The target is a CMP/dCMP-type deaminase domain-containing protein from Pneumocystis.

Target sequence: MNQQTDEYFMKEAIKEANKCTPTKKAFCVGAVIVKNGKIESRGFSRELPNNTHAEECALMKLPDIKIAISAEMYTTMEPCSIRLSGKLPCVNRIIYSGIKRVVFGVKEPNTFVKCTGMSTLRKHGIEVKFIQKMEKECLNIAQQGHS

Starting minibinder sequence: NEMEKVAQLRLRMQKLMELYEEVKNSPAFKKKEKEYKKRLDKIQDLYVKMYYGADGDGMTPEEMDNLLKEINELIDEFEKILKKLQ

Predicted structure:
Amino acid sequence: MNQQTDEYFMKEAIKEANKCTPTKKAFCVGAVIVKNGKIESRGFSRELPNNTHAEECALMKLPDIKIAISAEMYTTMEPCSIRLSGKLPCVNRIIYSGIKRVVFGVKEPNTFVKCTGMSTLRKHGIEVKFIQKMEKECLNIAQQGHS
Amino acid sequence: NEMEKVAQLRLRMQKLMELYEEVKNSPAFKKKEKEYKKRLDKIQDLYVKMYYGADGDGMTPEEMDNLLKEINELIDEFEKILKKLQ
Repeated sequence: MNQQTDEYFMKEAIKEANKCTPTKKAFCVGAVIVKNGKIESRGFSRELPNNTHAEECALMKLPDIKIAISAEMYTTMEPCSIRLSGKLPCVNRIIYSGIKRVVFGVKEPNTFVKCTGMSTLRKHGIEVKFIQKMEKECLNIAQQGHS
Repeated sequence: NEMEKVAQLRLRMQKLMELYEEVKNSPAFKKKEKEYKKRLDKIQDLYVKMYYGADGDGMTPEEMDNLLKEINELIDEFEKILKKLQ
């Protein structure tokens, strides 16, 4: 996928992130799942019950989960590798789904544990791309409500 | 461990899908198209079962291990068939 195509789909993920209700205790994240140049689903933080992450929402909203096999995910923030709730981390969901490539806009801000989402995906053979030019916009959206 | 096995399976599934797309329009493929689609559907159905089985109380470790073995065996068989069509 060329840089212009990746930027287009990241902008679509940003549109999803802007749908989030801002809150002090969580990031506003958006995600889209793309197969064969077509957006197959979209999701944003807390769109669905039980504090769902954008990535999980996008996976749950696929019309057929088989679409995820060899699909690509665009997400405004690095998928989490640790989940304090005990739920399956989004990195693990992505690996089990069959997604082959993940493009993200901002690294997850570190709090107590070093974020390893990108390295974990790469370790397990998933192609990962960071769109650094969109980082400031993705970060600002993610942190809505934090100040 | 399970995550390593799943990651390897994902790569194998990706390569199988690429091979499938490469050969699906060949005359030899078209002669057995119904059989080949049925084989792919079966593999994908089991892959979906793996996906849903990974979360919470969906599947025991032994059930998951048996499922991964079955998927790998079906991929081995289908991959050999498709490579003959290249």

All structures and binding outcomes here are computed predictions, not experimental measurements.

## Variant 1: A54M

A54M, in the binder's second helix, is predicted to be helpful and becomes the current lead. Methionine rests against target Y96, as alanine does, while binder D55 loses its contact with target L88. The longer nonpolar side chain may cover this surface better, although it gains no new partner in this model.

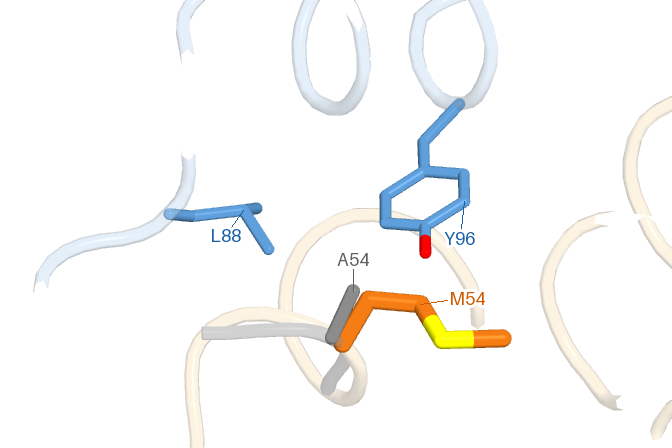
A54M beside target L88 and Y96, with the old side chain gray, the new one orange and target residues blue. Dashes in these pictures mark polar contacts in a single prediction; a bond that most other predictions lack is treated as absent in the text.

## Variant 2: V48G+Y51L+L74F

V48G+Y51L+L74F is predicted to be very harmful and is discarded. In the current lead's second helix, V48 lies against target I65 and K66, and Y51 against target I65, Y96 and S97. Binder L74, in the third helix, makes no consistent contact. The variant cannot be placed reliably on the target. Lost packing and a helix loosened by glycine are plausible causes.

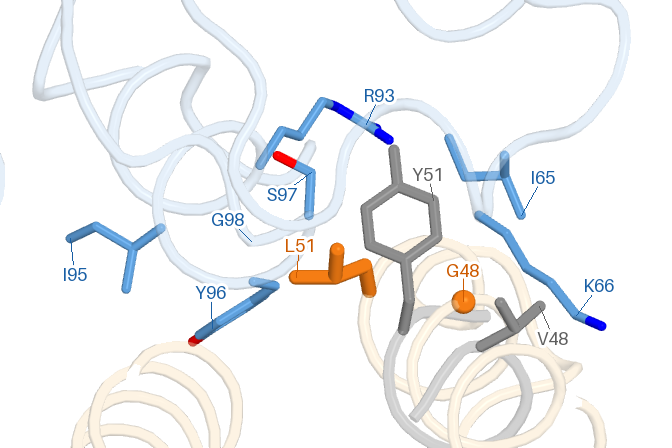
Y51L and V48G, overlaid on the earlier pose, near target I65, K66, Y96 and S97.

## Variant 3: A7K+Y47W+M50N

The prediction for A7K+Y47W+M50N is also very harmful, so the current lead stands. K7 retains the contact with target H124, N50 meets target Y96, and W47 keeps target I69 and G98 while adding hydrogen bonds to the target backbone at Y96 and S97. Binder R10 rearranges its contacts, and binder Q14 loses target K100. These shifts do not readily explain so large a decline.

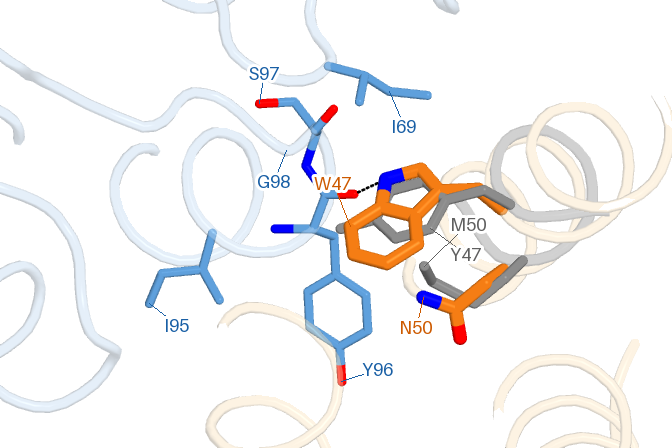
Y47W and M50N with target I69, Y96, S97 and G98.

## Variant 4: A7N+D41E+D55P

Combining A7N+D41E+D55P is predicted to be strongly harmful, and none is kept. Binder N7 and R10 gain hydrogen bonds to the backbone of target H124, while binder position 41 still only grazes target K66. In the binder's loop, proline replaces the D55 salt bridge to target R93 with packing against target Y96. Losing that charge pair or stiffening the loop may contribute, but neither effect is isolated.

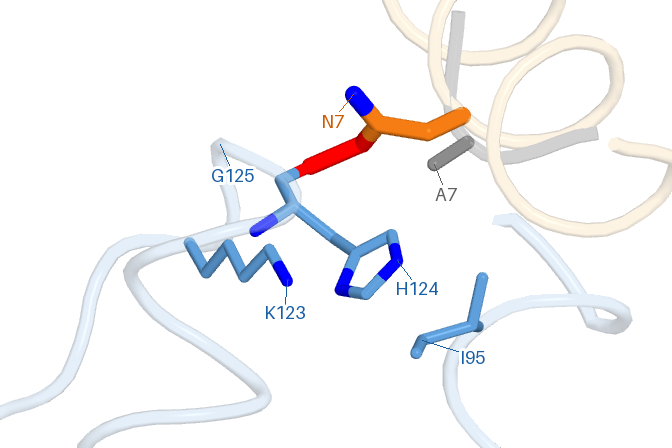
A7N near target I95, K123, H124 and G125.

## Variant 5: M3W+R10L+M13Q

M3W+R10L+M13Q, all in the first helix, is predicted to be very harmful and is set aside. In the current lead, M3 touches target I95 and H124, and M13 touches target I69. Binder R10 lies along target G98 and I126 and hydrogen-bonds to the backbone of target G125. No dependable complex emerges for the variant, perhaps because tryptophan crowds its site or glutamine suits a nonpolar partner poorly.

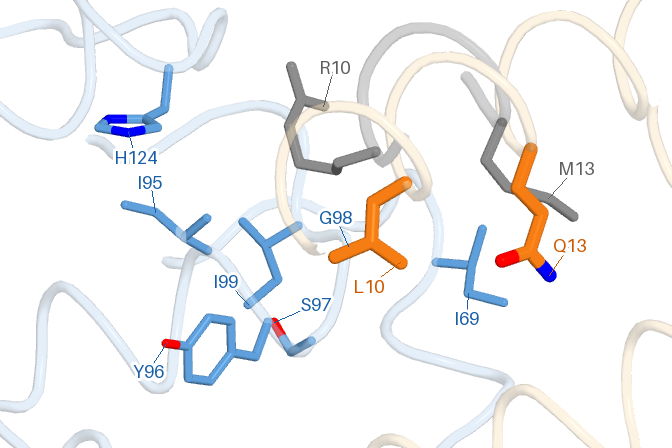
R10L and M13Q among target I69, I95, G98 and H124.

## Variant 6: M13F

On its own, M13F is predicted to be harmful, so methionine stays. Both side chains meet target I69, and binder R10 loses contact with target I126. A flexible chain may fit against the branched isoleucine better than a rigid ring does.

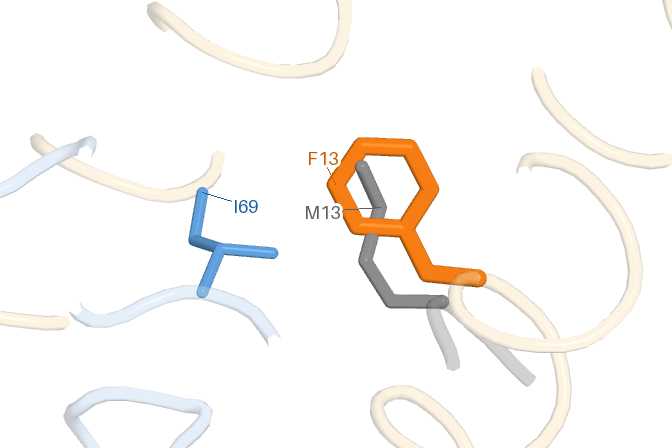
M13F next to target I69.

## Variant 7: M17F

M17F, one helical turn along, is likewise predicted to be harmful and is dropped. Contact with target I69 persists, but binder R10 loses target I126 and binder Q14 loses target K100. The ring may nudge the first helix without adding useful packing.

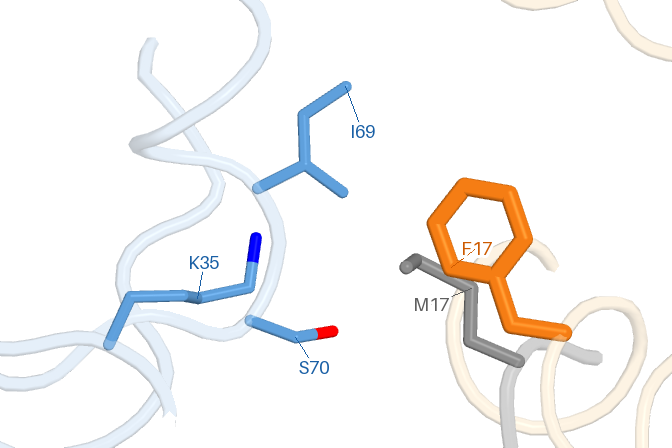
M17F with target K35, I69 and S70.

## Variant 8: A7S+R12K+Q14N

A7S+R12K+Q14N is predicted to be helpful and joins A54M in the current lead. S7 keeps alanine's contact with target H124 and adds a hydrogen bond to it. Binder position 14 trades packing against target K100 for a hydrogen bond to target S70, while position 12 stays off the interface. Binder R10 also bonds to the backbone of target H124, and binder L11 reaches target G125. Short polar side chains may suit this edge, though the credit cannot be divided.

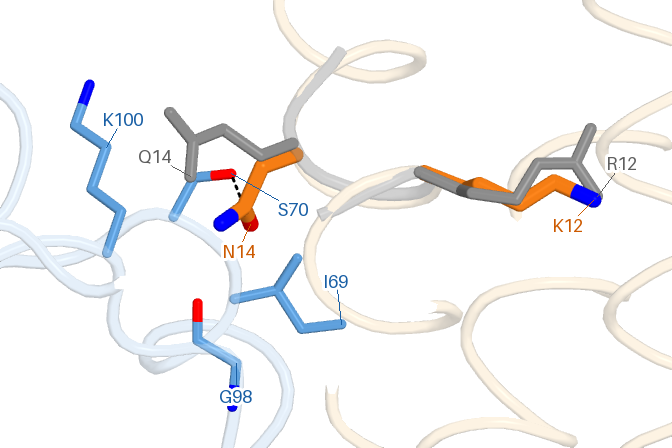
Q14N and R12K, shown with target I69, S70, G98 and K100.

## Variant 9: E2L+M50I+M54F

A very harmful effect is predicted for E2L+M50I+M54F, leaving the current lead unchanged. All three original residues engage target Y96: E2 by a hydrogen bond and the methionines by packing, with M54 now also reaching target L88 and R93. The variant's placement is uncertain. Leucine cannot supply the hydrogen bond, and the stiffer replacements for methionine may fit poorly around the tyrosine.

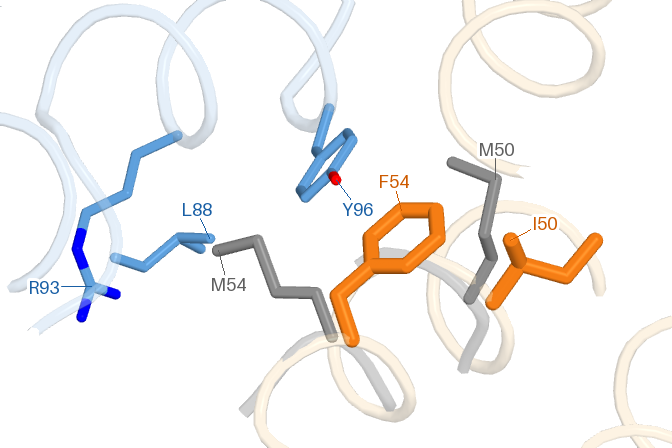
M54F and M50I near target L88, R93 and Y96.

## Variant 10: R10M+Q44L+G53S

R10M+Q44L+G53S is predicted to be helpful, and all three substitutions are carried forward. M10 keeps target G98 but gives up arginine's backbone hydrogen bonds and its contact with target I126. L44 keeps target K66 but loses I69, and binder position 53 still has no stable contact.

Elsewhere, binder N14 engages target S70 more fully, binder Y47 exchanges packing against target G98 for a hydrogen bond to the backbone of target I65, and binder D45 loses its salt bridge to target K66. The gain may reflect a better seating of both helices.

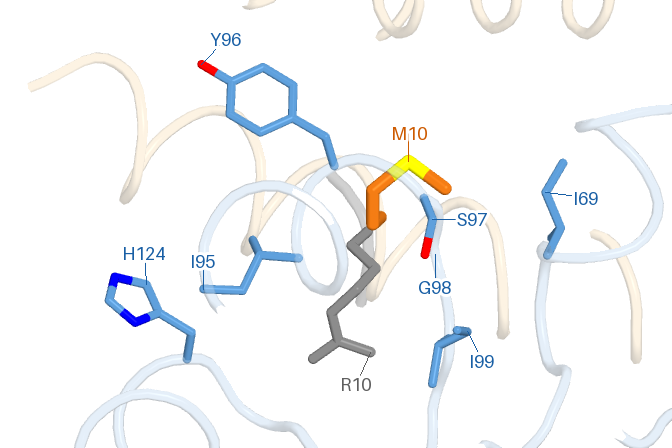
R10M among target I69, I95, G98 and H124.

## Variant 11: E4Y+Y51Q+Y52E

Together, E4Y+Y51Q+Y52E are predicted to be very harmful and are not retained. In the current lead, E4 only brushes target H124, whereas Y51 and Y52 both cover target I65, and Y51 also meets target Y96 and S97. The variant yields no trustworthy binding arrangement, plausibly because polar side chains are poor replacements for rings around a nonpolar isoleucine.

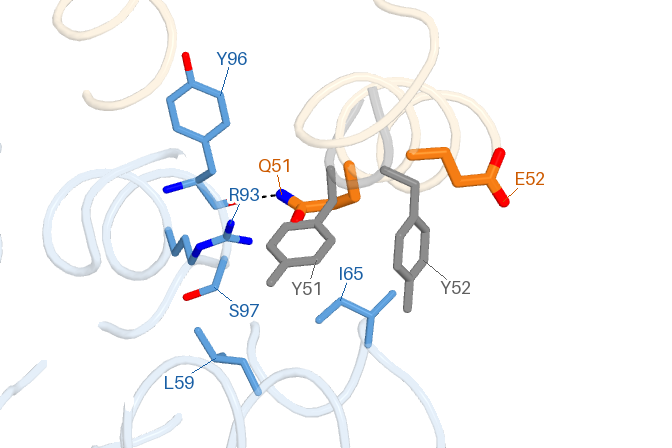
Y51Q and Y52E with target L59, I65, Y96 and S97.

## Variant 12: E4L+S7N+Y47V

E4L+S7N+Y47V is predicted to be strongly harmful, and the current lead holds. Beforehand, binder S7 rests on target H124, with E4 at its fringe. Binder Y47 spans target I65, K66, I69 and S97, hydrogen-bonding to the backbone at I65 and S97. Valine has neither that reach nor a hydroxyl, which may be why the variant cannot be positioned with confidence.

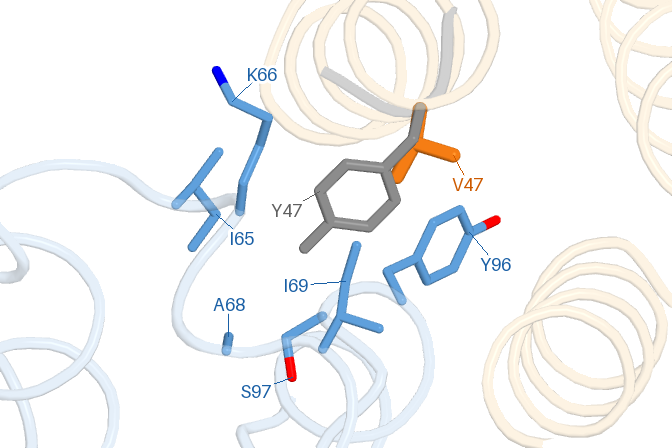
Y47V, superimposed on the earlier pose, near target I65, K66, I69 and S97.

## Variant 13: L11N

L11N is predicted to be harmless but offers no advantage, so leucine remains. Packing against target G125 gives way to a hydrogen bond with the backbone of target H124, and binder N14 gains one with the backbone of target G98. The position appears to accept either chemistry.

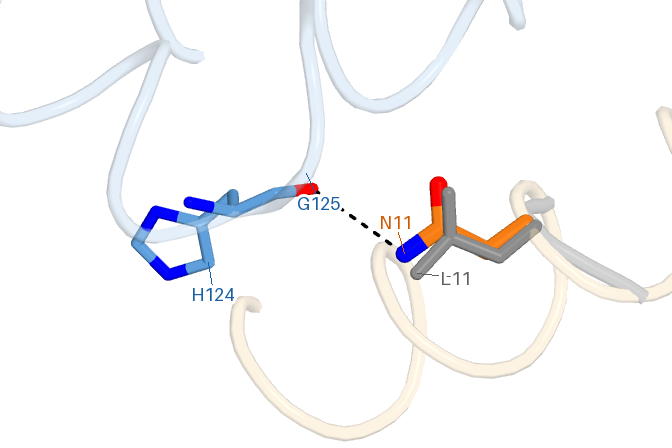
L11N beside target H124 and G125.

## Variant 14: E4I+Y47A+V48F

The prediction is very harmful for E4I+Y47A+V48F, which is discarded. Binder position 4 remains marginal to target H124, and F48 adds target I69 to valine's partners, I65 and K66. A47 loses all of tyrosine's contacts, and binder E2 stops packing against target Y96. Removing Y47 is a likely cause, consistent with variant 12, although neither tests it alone.

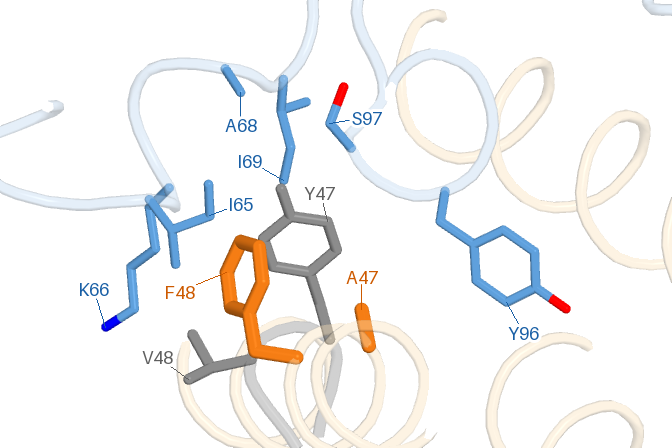
Y47A and V48F with target I65, K66, I69 and S97.

## Variant 15: S7Q

S7Q is predicted to be harmful, and serine is kept. Both residues touch target H124, so the contacts give no clear explanation. Since alanine and serine both appear here in leads, the space may favor a small side chain.

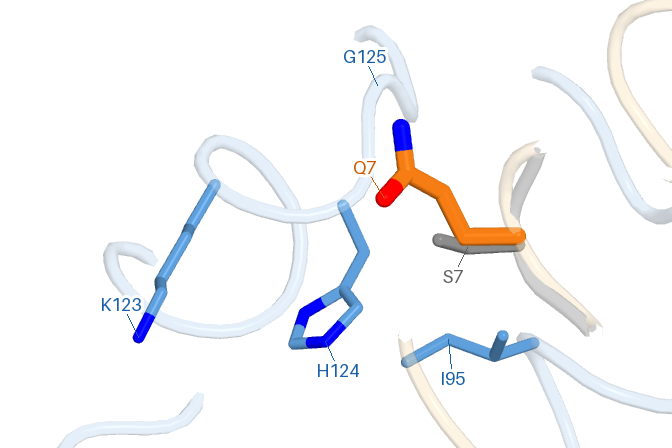
S7Q near target I95, K123, H124 and G125.

## Variant 16: M54P

M54P is predicted to be harmless, roughly matching the current lead without replacing it. Proline keeps target L88 but loses R93 and Y96, and binder E2 and M50 also stop packing against target Y96. These contacts seem partly dispensable, and proline may be tolerated because the helix ends here.

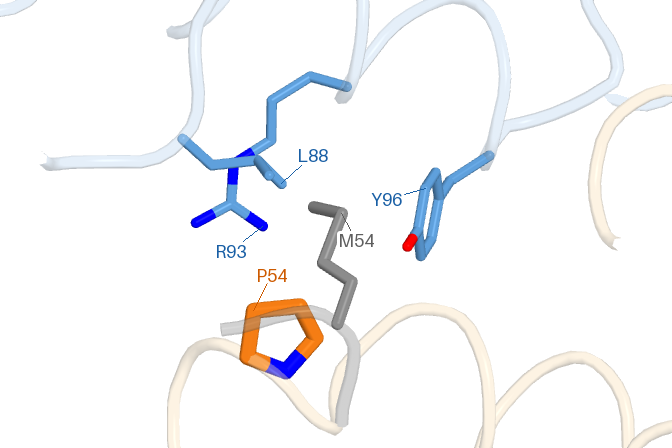
M54P beside target L88, R93 and Y96.

## What the target favors

The best design carries A7S+R10M+R12K+Q14N+Q44L+G53S+A54M. It is predicted to be far better than the start, with a confidently modelled interface.

Final sequence: NEMEKVSQLMLKMNKLMELYEEVKNSPAFKKKEKEYKKRLDKILDLYVKMYYSMDGDGMTPEEMDNLLKEINELIDEFEKILKKLQ

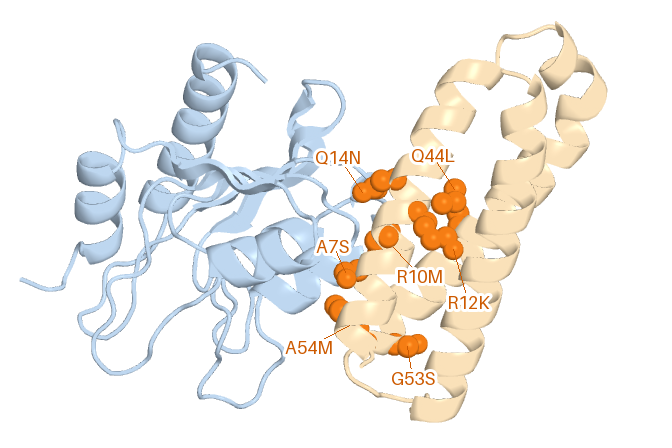
The final complex, with the target pale blue, the binder pale orange and side chains that differ from the start as orange spheres.

The predictions favor an aromatic and nonpolar second helix, with binder Y47, V48, Y51 and Y52 covering the target surface around I65, K66, I69 and S97, and Y47 also hydrogen-bonding to its backbone. Around target Y96, they favor a hydrogen-bond acceptor at binder position 2 and flexible methionines at 3, 50 and 54, with binder D55 paired to target R93. Much of this rests on combined substitutions.

Along the first helix, the favored pattern is a small residue at 7 against target H124, methionine at 10 against target G98, and a short polar residue at 14 facing target S70. Binder position 11 tolerates asparagine, and 54 tolerates proline. The predictions argue against phenylalanine at 13 or 17, glutamine at 7, and combinations that strip away the second helix's tyrosines. Extra hydrogen bonds alone do not reliably improve predicted binding.